# A nanobody against a ribonuclease P protein

Our starting design is a nanobody, set against the ribonuclease P protein component from Eubacteriales. All structures and outcomes here come from structure prediction, and no binding was measured.

Target: MMKTISLKQNRDFQRLYKRGGKAVSKNLIIYYRKNQEQGHRVGITVSKKVGSAVVRNKVKRRIKECFRKVEGKIPKPHDIVIVARPRCAESEFSDILKDLEKLVIESGLCE

Starting nanobody: DVQLQASGGGSVQAGGSLRLSCVASQNIDSFSNLGWYRQVPGSQRERVALIGKYAINYAGSVEGRFTISRDNAKNSIYLQMNNLKPEDSAVYYCRAYRGRIYWGQGTQVTVSS

Modelled complex:
Amino acid sequence: MMKTISLKQNRDFQRLYKRGGKAVSKNLIIYYRKNQEQGHRVGITVSKKVGSAVVRNKVKRRIKECFRKVEGKIPKPHDIVIVARPRCAESEFSDILKDLEKLVIESGLCE
Amino acid sequence: DVQLQASGGGSVQAGGSLRLSCVASQNIDSFSNLGWYRQVPGSQRERVALIGKYAINYAGSVEGRFTISRDNAKNSIYLQMNNLKPEDSAVYYCRAYRGRIYWGQGTQVTVSS
């Protein structure tokens, strides 16, 4: 069983933005790249354009929950950054989850 | 039945360009993704580029030099390969994914120094 940890270093975020795979839905953008670690490293970015700090923390929490439901479908370890788009604050949990599932499949992460 | 027909391979000098084409026998929107893989003798096939409706990714070694695209009207995907290097020499395969993997026949790309 892979253990998922947080992606913390700014240089790792920047590497993904510049050189990682990218997939875009109406609620989310993901950047991803395979890694050589023992498990996934996941970062979540919620810009100030999404709303207040309370709103951004709620969105971040919901995205973390969505990823927990999807991570088992990703058999090989990856670095993944999930970016909340502004619409995400107004979307239902099920719609955000559907977006993340679609992005993961289309990105070839389930293979 | 899914058929994928790749073409456009050939020989070129380093720094040159080639464009690969892959035609699917079915509407490419029916696949979760399509892509290009390559293989040198003695190695496993490796992903070069992948495209979905909302997703694009590239291998690090081709980033900035190769561009994958799709044309739904022609049921086709393409790989524009620029600034080719000898290490890009391989058999290139078109691949589609829809719950399982479908492979096309390979097309040889040879880059001479």

Residues are numbered sequentially along each chain, without an antibody numbering scheme.

The binder's CDR2 lies along the target strand at K22 to V24, pairing backbone to backbone, and also meets the helix bearing target I105, E106 and S107. CDR1 reaches that same helix. The target's last residue, E111, forms salt bridges with the binder's framework R47 and CDR3 R95. Each mutant is compared with the baseline, the best design so far, and every mutation is in the binder.

## The end of the target helix

Q: N33, in CDR1, hydrogen-bonds to the target's I105 backbone and to its E111. What is the expected affinity change for N33E?

A: A large decrease. The mutant cannot be placed reliably, so its contacts are unknown. Glutamate has no side-chain donor to replace the amide, and probably repels target E111.

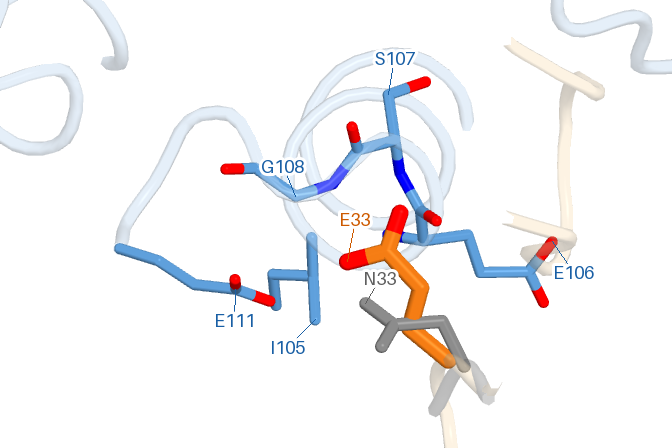
N33E overlaid on the baseline pose near target I105 and E111, with the old side chain gray, the new one orange and target residues blue. Each close-up shows one of several predicted models, with close polar atoms joined by dashes; the discussion ignores those that don't recur across predictions.

Q: A55, in CDR2, nestles against target A23 and E106. Is A55L harmful or helpful?

A: Very harmful, the prediction suggests, and no dependable pose emerges. Alanine sits between the target's strand and helix, where leucine may simply not fit.

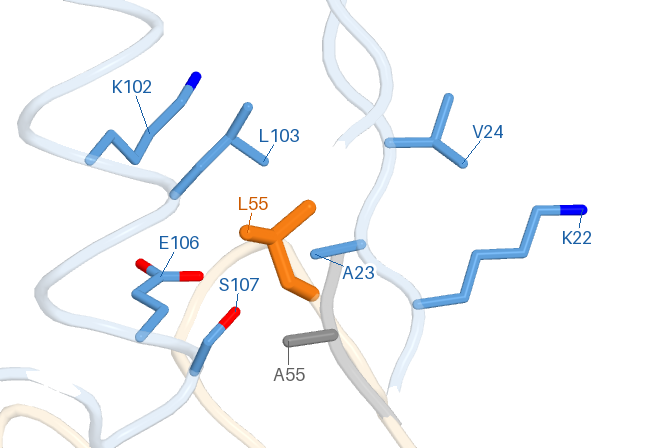
A55L with target A23, V24 and E106.

Q: Does A55N, putting a polar group against the same target A23 and E106, hurt binding?

A: Yes, it hurts predicted binding, though less severely, and the pose is again uncertain. A greasy and a polar replacement both lose, which points toward size as the problem.

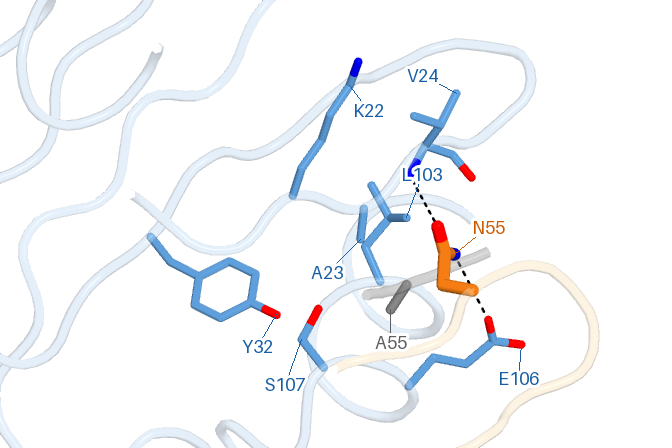
A55N with target A23, Y32 and E106.

## CDR2 and its neighbors along the strand

Q: In CDR2, L50 rests on target S107. Y54 pairs with the target's V24 backbone, leans on its K102 and E106, and bonds to E106 through its own backbone. N57 lies against target Y32, hydrogen-bonding to it and to the S107 backbone. Does L50R/Y54F/N57H reduce affinity?

A: Yes, predicted affinity falls sharply, with no trustworthy pose. Y54F removes only a hydroxyl, so the bulky arginine and histidine are likelier suspects, but none is tested alone.

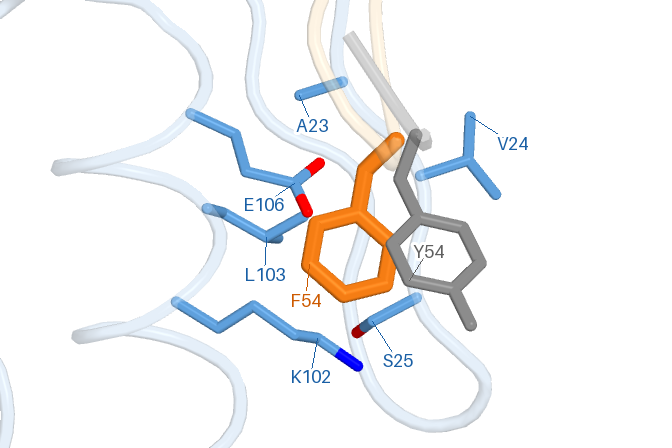
Y54F overlaid on the baseline pose near target V24, K102 and E106.

Q: In CDR1, F31 has no steady target contact, and S32 grazes target I105 and E106. In CDR2, Y54 and I56 pair with the target backbone at V24 and K22. What is the expected affinity change for F31L/S32D/Y54N/I56L?

A: A large decrease. The binder's placement becomes unreliable, so contacts cannot tell us which mutation is responsible.

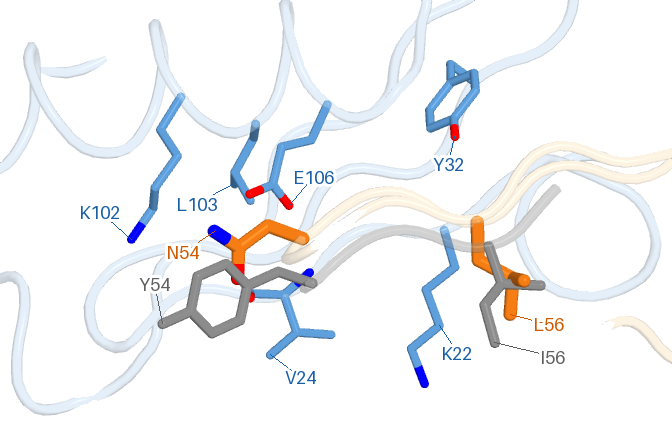
Y54N and I56L overlaid on the baseline pose near target K22, V24 and E106.

Q: Y54 and A55 lie between the target's strand and helix, while R95 forms a salt bridge with target E111. Is Y54I/A55Y/R95H harmful or helpful?

A: Very harmful, as modelled, leaving no credible pose. Tyrosine at 55 could crowd the site, and a mostly neutral histidine would weaken the salt bridge. Either might be enough.

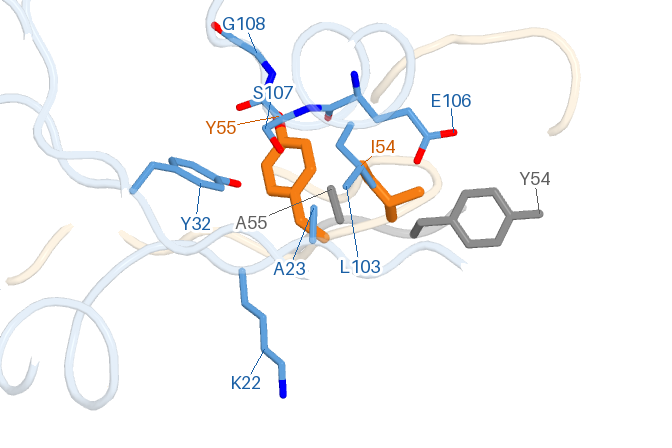
A55Y and Y54I overlaid on the baseline pose near target A23, L103 and E106.

Q: S32 brushes the target helix, the backbone of K53 in CDR2 bonds to target E106, A55 touches target A23 and E106, and N57 bonds to target Y32 and S107. Does S32N/K53Y/A55V/N57S hurt binding?

A: Yes, computed binding weakens, and the pose is unresolved. Valine fits the pattern of trouble with larger residues at 55, though the other mutations may contribute.

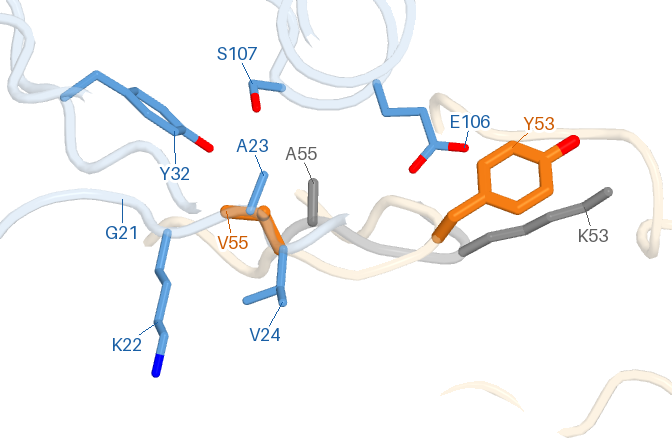
A55V and K53Y overlaid on the baseline pose near target A23, V24 and E106.

Q: S32 skims the target helix, N33 bonds to target I105 and E111, and N57 to target Y32 and S107. Does S32T/N33S/N57D reduce affinity?

A: Yes, predicted affinity drops steeply, and no pose is convincing. Serine may be too short to make the bonds of N33, but its effect is not isolated. The starting design remains the baseline.

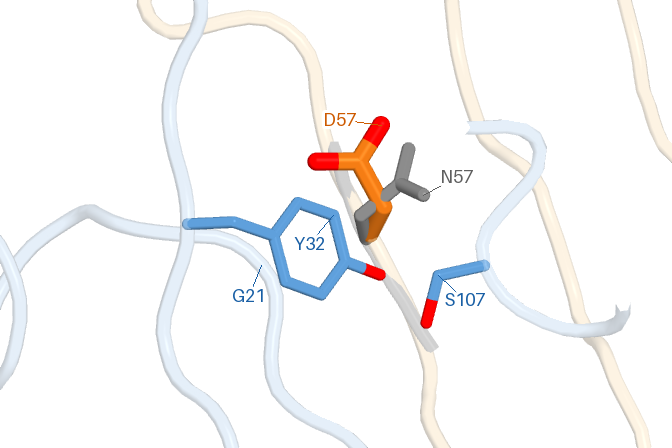
N57D overlaid on the baseline pose near target G21, Y32 and S107.

Q: S32 lightly touches the target helix, Y54 and I56 pair with the target strand, and R100, in CDR3, has no steady contact. What is the expected affinity change for S32D/Y54N/I56L/R100K?

A: A large increase, and this mutant becomes the baseline. D32 settles against target I105. N54 and L56 keep the backbone pairing, although N54 gives up the contacts with target K102 and E106. Binder N57 gains contact with target G21 and loses its hydrogen bond to target Y32. K100 makes no steady contact.

Three of these mutations fared badly alongside F31L. Perhaps F31 supports the shape of CDR1, or perhaps R100K helps indirectly; the contacts do not settle it.

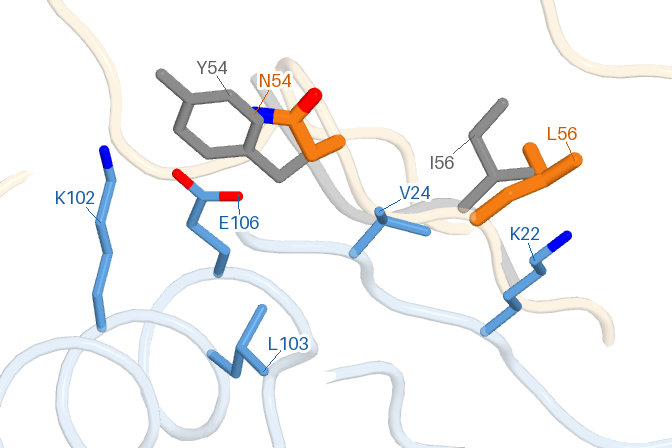
Y54N and I56L with target K22, V24, K102 and E106.

Q: L56 pairs with target K22 through its backbone. Is L56N harmful or helpful?

A: Harmful, according to the model. The backbone bond survives, and binder N57 even regains hydrogen bonds to target Y32 and the S107 backbone, while losing contact with G21. Leucine may hold an extended strand shape better than asparagine does, something a tally of hydrogen bonds would miss.

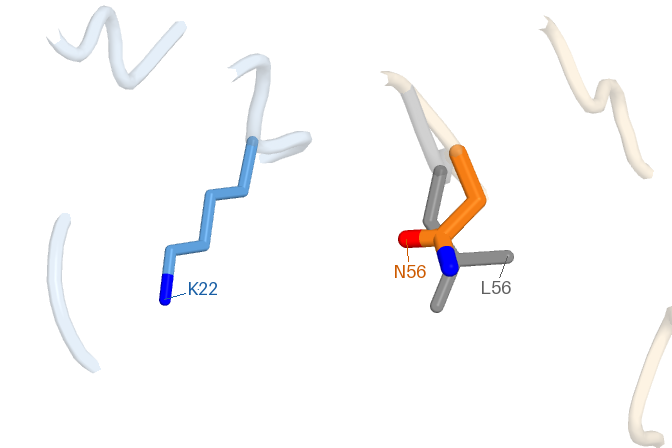
L56N with target K22.

## CDR1 and the target helix

Q: In the current baseline, N33 hydrogen-bonds to the target backbone at I105 and E106. Does N33R hurt binding?

A: Yes, it badly hurts predicted binding. R33 keeps the I105 bond, lies against target G108 and E111, and forms a salt bridge with E111, but loses the E106 bond. Since both charges fare poorly here, the helix end probably suits a compact, neutral amide.

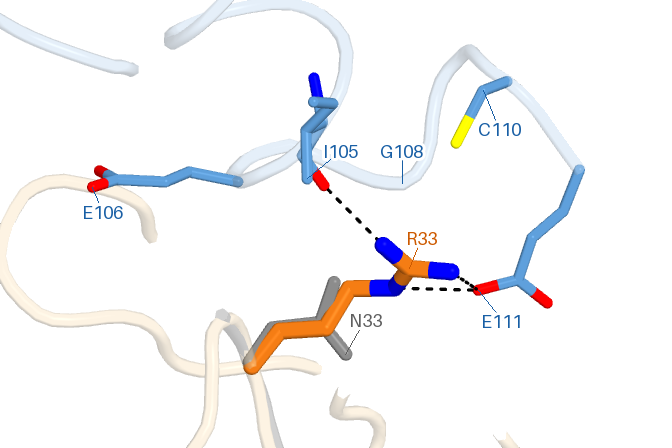
N33R with target I105, E106, G108 and E111.

Q: D32 touches target I105, N33 bonds to the helix backbone, L50 rests on target S107, and N57 on target G21 and Y32. Does D32L/N33I/L50V/N57T reduce affinity?

A: Yes, modelled affinity falls a long way, and the binder has no reliable placement. Isoleucine cannot make the side-chain hydrogen bonds of N33, a plausible cause among several.

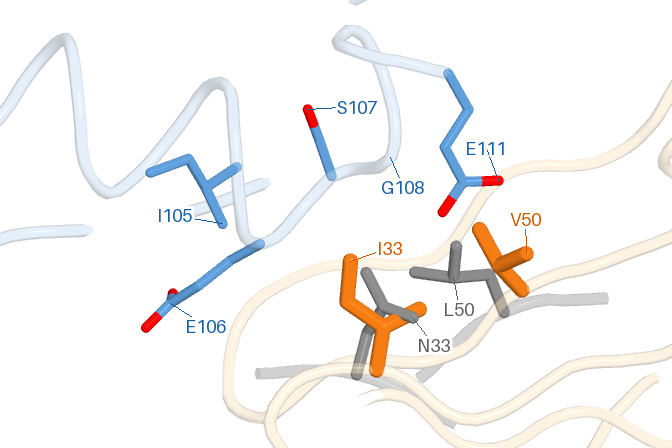
N33I and L50V with target I105, E106 and S107.

## The edges of the site, at target G21 and E111

Q: S30 and L34, in CDR1, have no steady target contact, while N57 lies against target G21 and Y32. What is the expected affinity change for S30T/L34M/N57D?

A: An increase, and all three mutations enter the baseline. D57 keeps both contacts and adds a hydrogen bond to the target's G21 backbone, plausibly accepting from its NH. T30 and M34 stay out of steady contact but could act through the binder's fold. N57D also appeared in a losing mutant, so its value may depend on its neighbors.

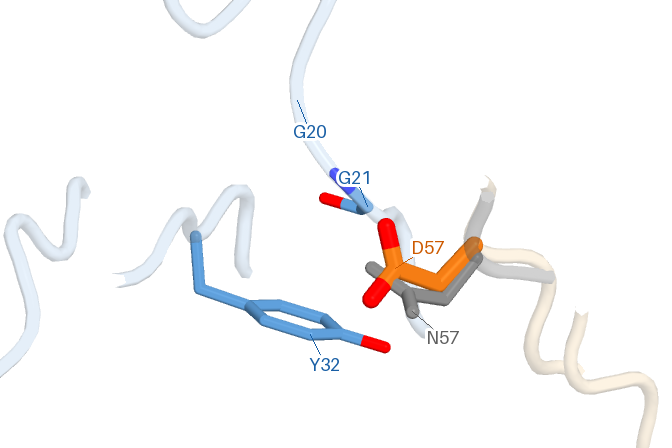
N57D with target G20, G21 and Y32.

Q: R95 forms a salt bridge with target E111. Is R95K harmful or helpful?

A: Helpful, by the prediction, and K95 is carried forward. The salt bridge remains, while the binder's framework E63 loses contact with target R19. These contacts do not explain the gain, though lysine's smaller charged tip might fit more easily beside E111.

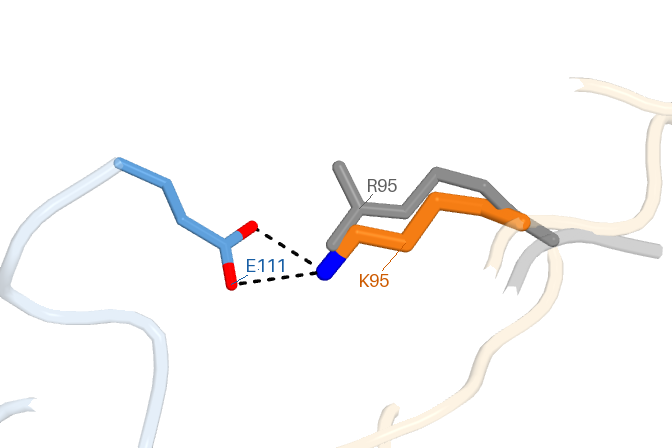
R95K with target E111.

Q: T30 and F31 have no steady target contact, D57 bonds to target G21 and touches Y32, and K95 pairs with target E111. Does T30S/F31L/D57G/K95R hurt binding?

A: Yes, predicted binding suffers. G57 only grazes target G21 and Y32, while S30 and L31 make no steady contact. R95 keeps the salt bridge. Binder Y37 and R47 gain bonds to target E111, and R47 to the G108 backbone, but binder N33 and Y97 lose their hold on E111. Losing the aspartate, undoing R95K and replacing F31 could each contribute.

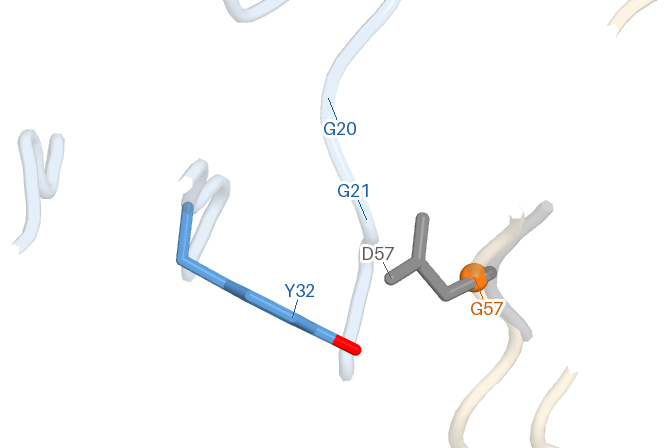
D57G with target G20, G21 and Y32.

Q: N54 touches target V24 and pairs with its backbone, A55 sits against target A23 and E106, and D57 bonds to target G21 and touches Y32. Does N54G/A55S/D57T reduce affinity?

A: Yes, computed affinity decreases. G54 keeps the backbone pairing and gains a bond to target E106, but no longer nestles against V24. S55 keeps its contacts and adds a bond to the E106 backbone. T57 still touches target G21 and Y32, but bonds to Y32 instead of G21. The new bonds may not repay a more flexible strand and the lost G21 bond.

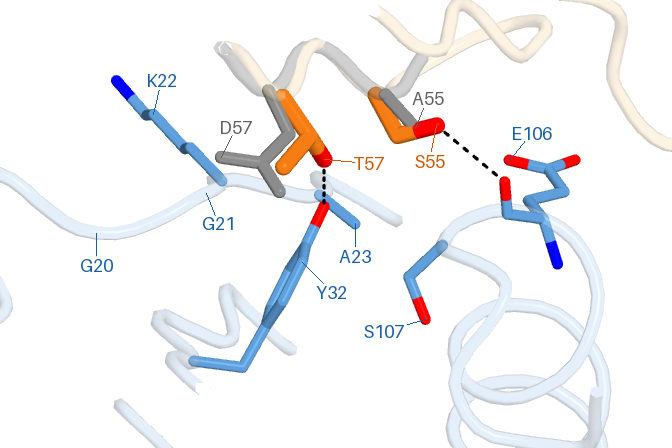
A55S and D57T with target G21, A23, Y32 and E106.

## What the target asks of a binder

The best design carries S30T/S32D/L34M/Y54N/I56L/N57D/R95K/R100K. It has a confidently modelled interface and is predicted to bind far better than the start.

Final nanobody: DVQLQASGGGSVQAGGSLRLSCVASQNIDTFDNMGWYRQVPGSQRERVALIGKNALDYAGSVEGRFTISRDNAKNSIYLQMNNLKPEDSAVYYCKAYRGKIYWGQGTQVTVSS

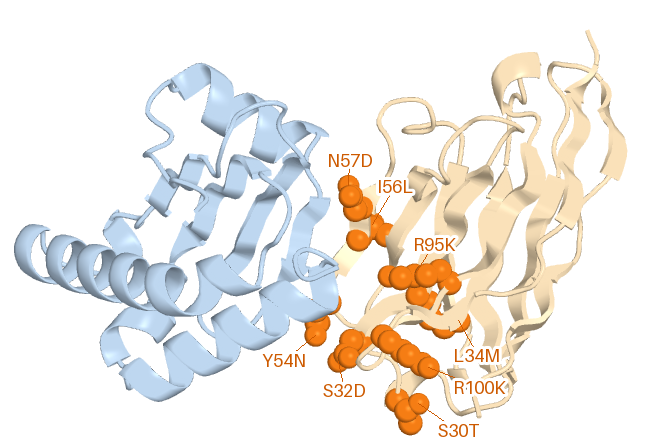
The whole final complex, with the target pale blue, the binder pale orange and side chains that differ from the start as orange spheres.

The predictions favor a CDR2 that pairs with the target backbone at K22 and V24 through binder positions 56 and 54. Leucine beats asparagine at 56, and 54 needs no aromatic ring. Between them, alanine at 55 fits against target A23 and E106; every mutant that enlarges it loses. Aspartate at 57 suits target G21 and Y32, although that evidence comes from combined mutations.

At the target helix, the predictions favor asparagine at binder 33, bonding to the I105 and E106 backbone, with D32 against target I105 and L50 against target S107. Target E111 is best met by lysine at binder 95, with Y97 lying across target I105, C110 and E111.

They argue against charge at 33 and bulk at 55, and suggest caution in replacing binder F31. They also warn against trusting an added hydrogen bond or salt bridge on its own, since several mutants gain one and are still predicted to bind worse.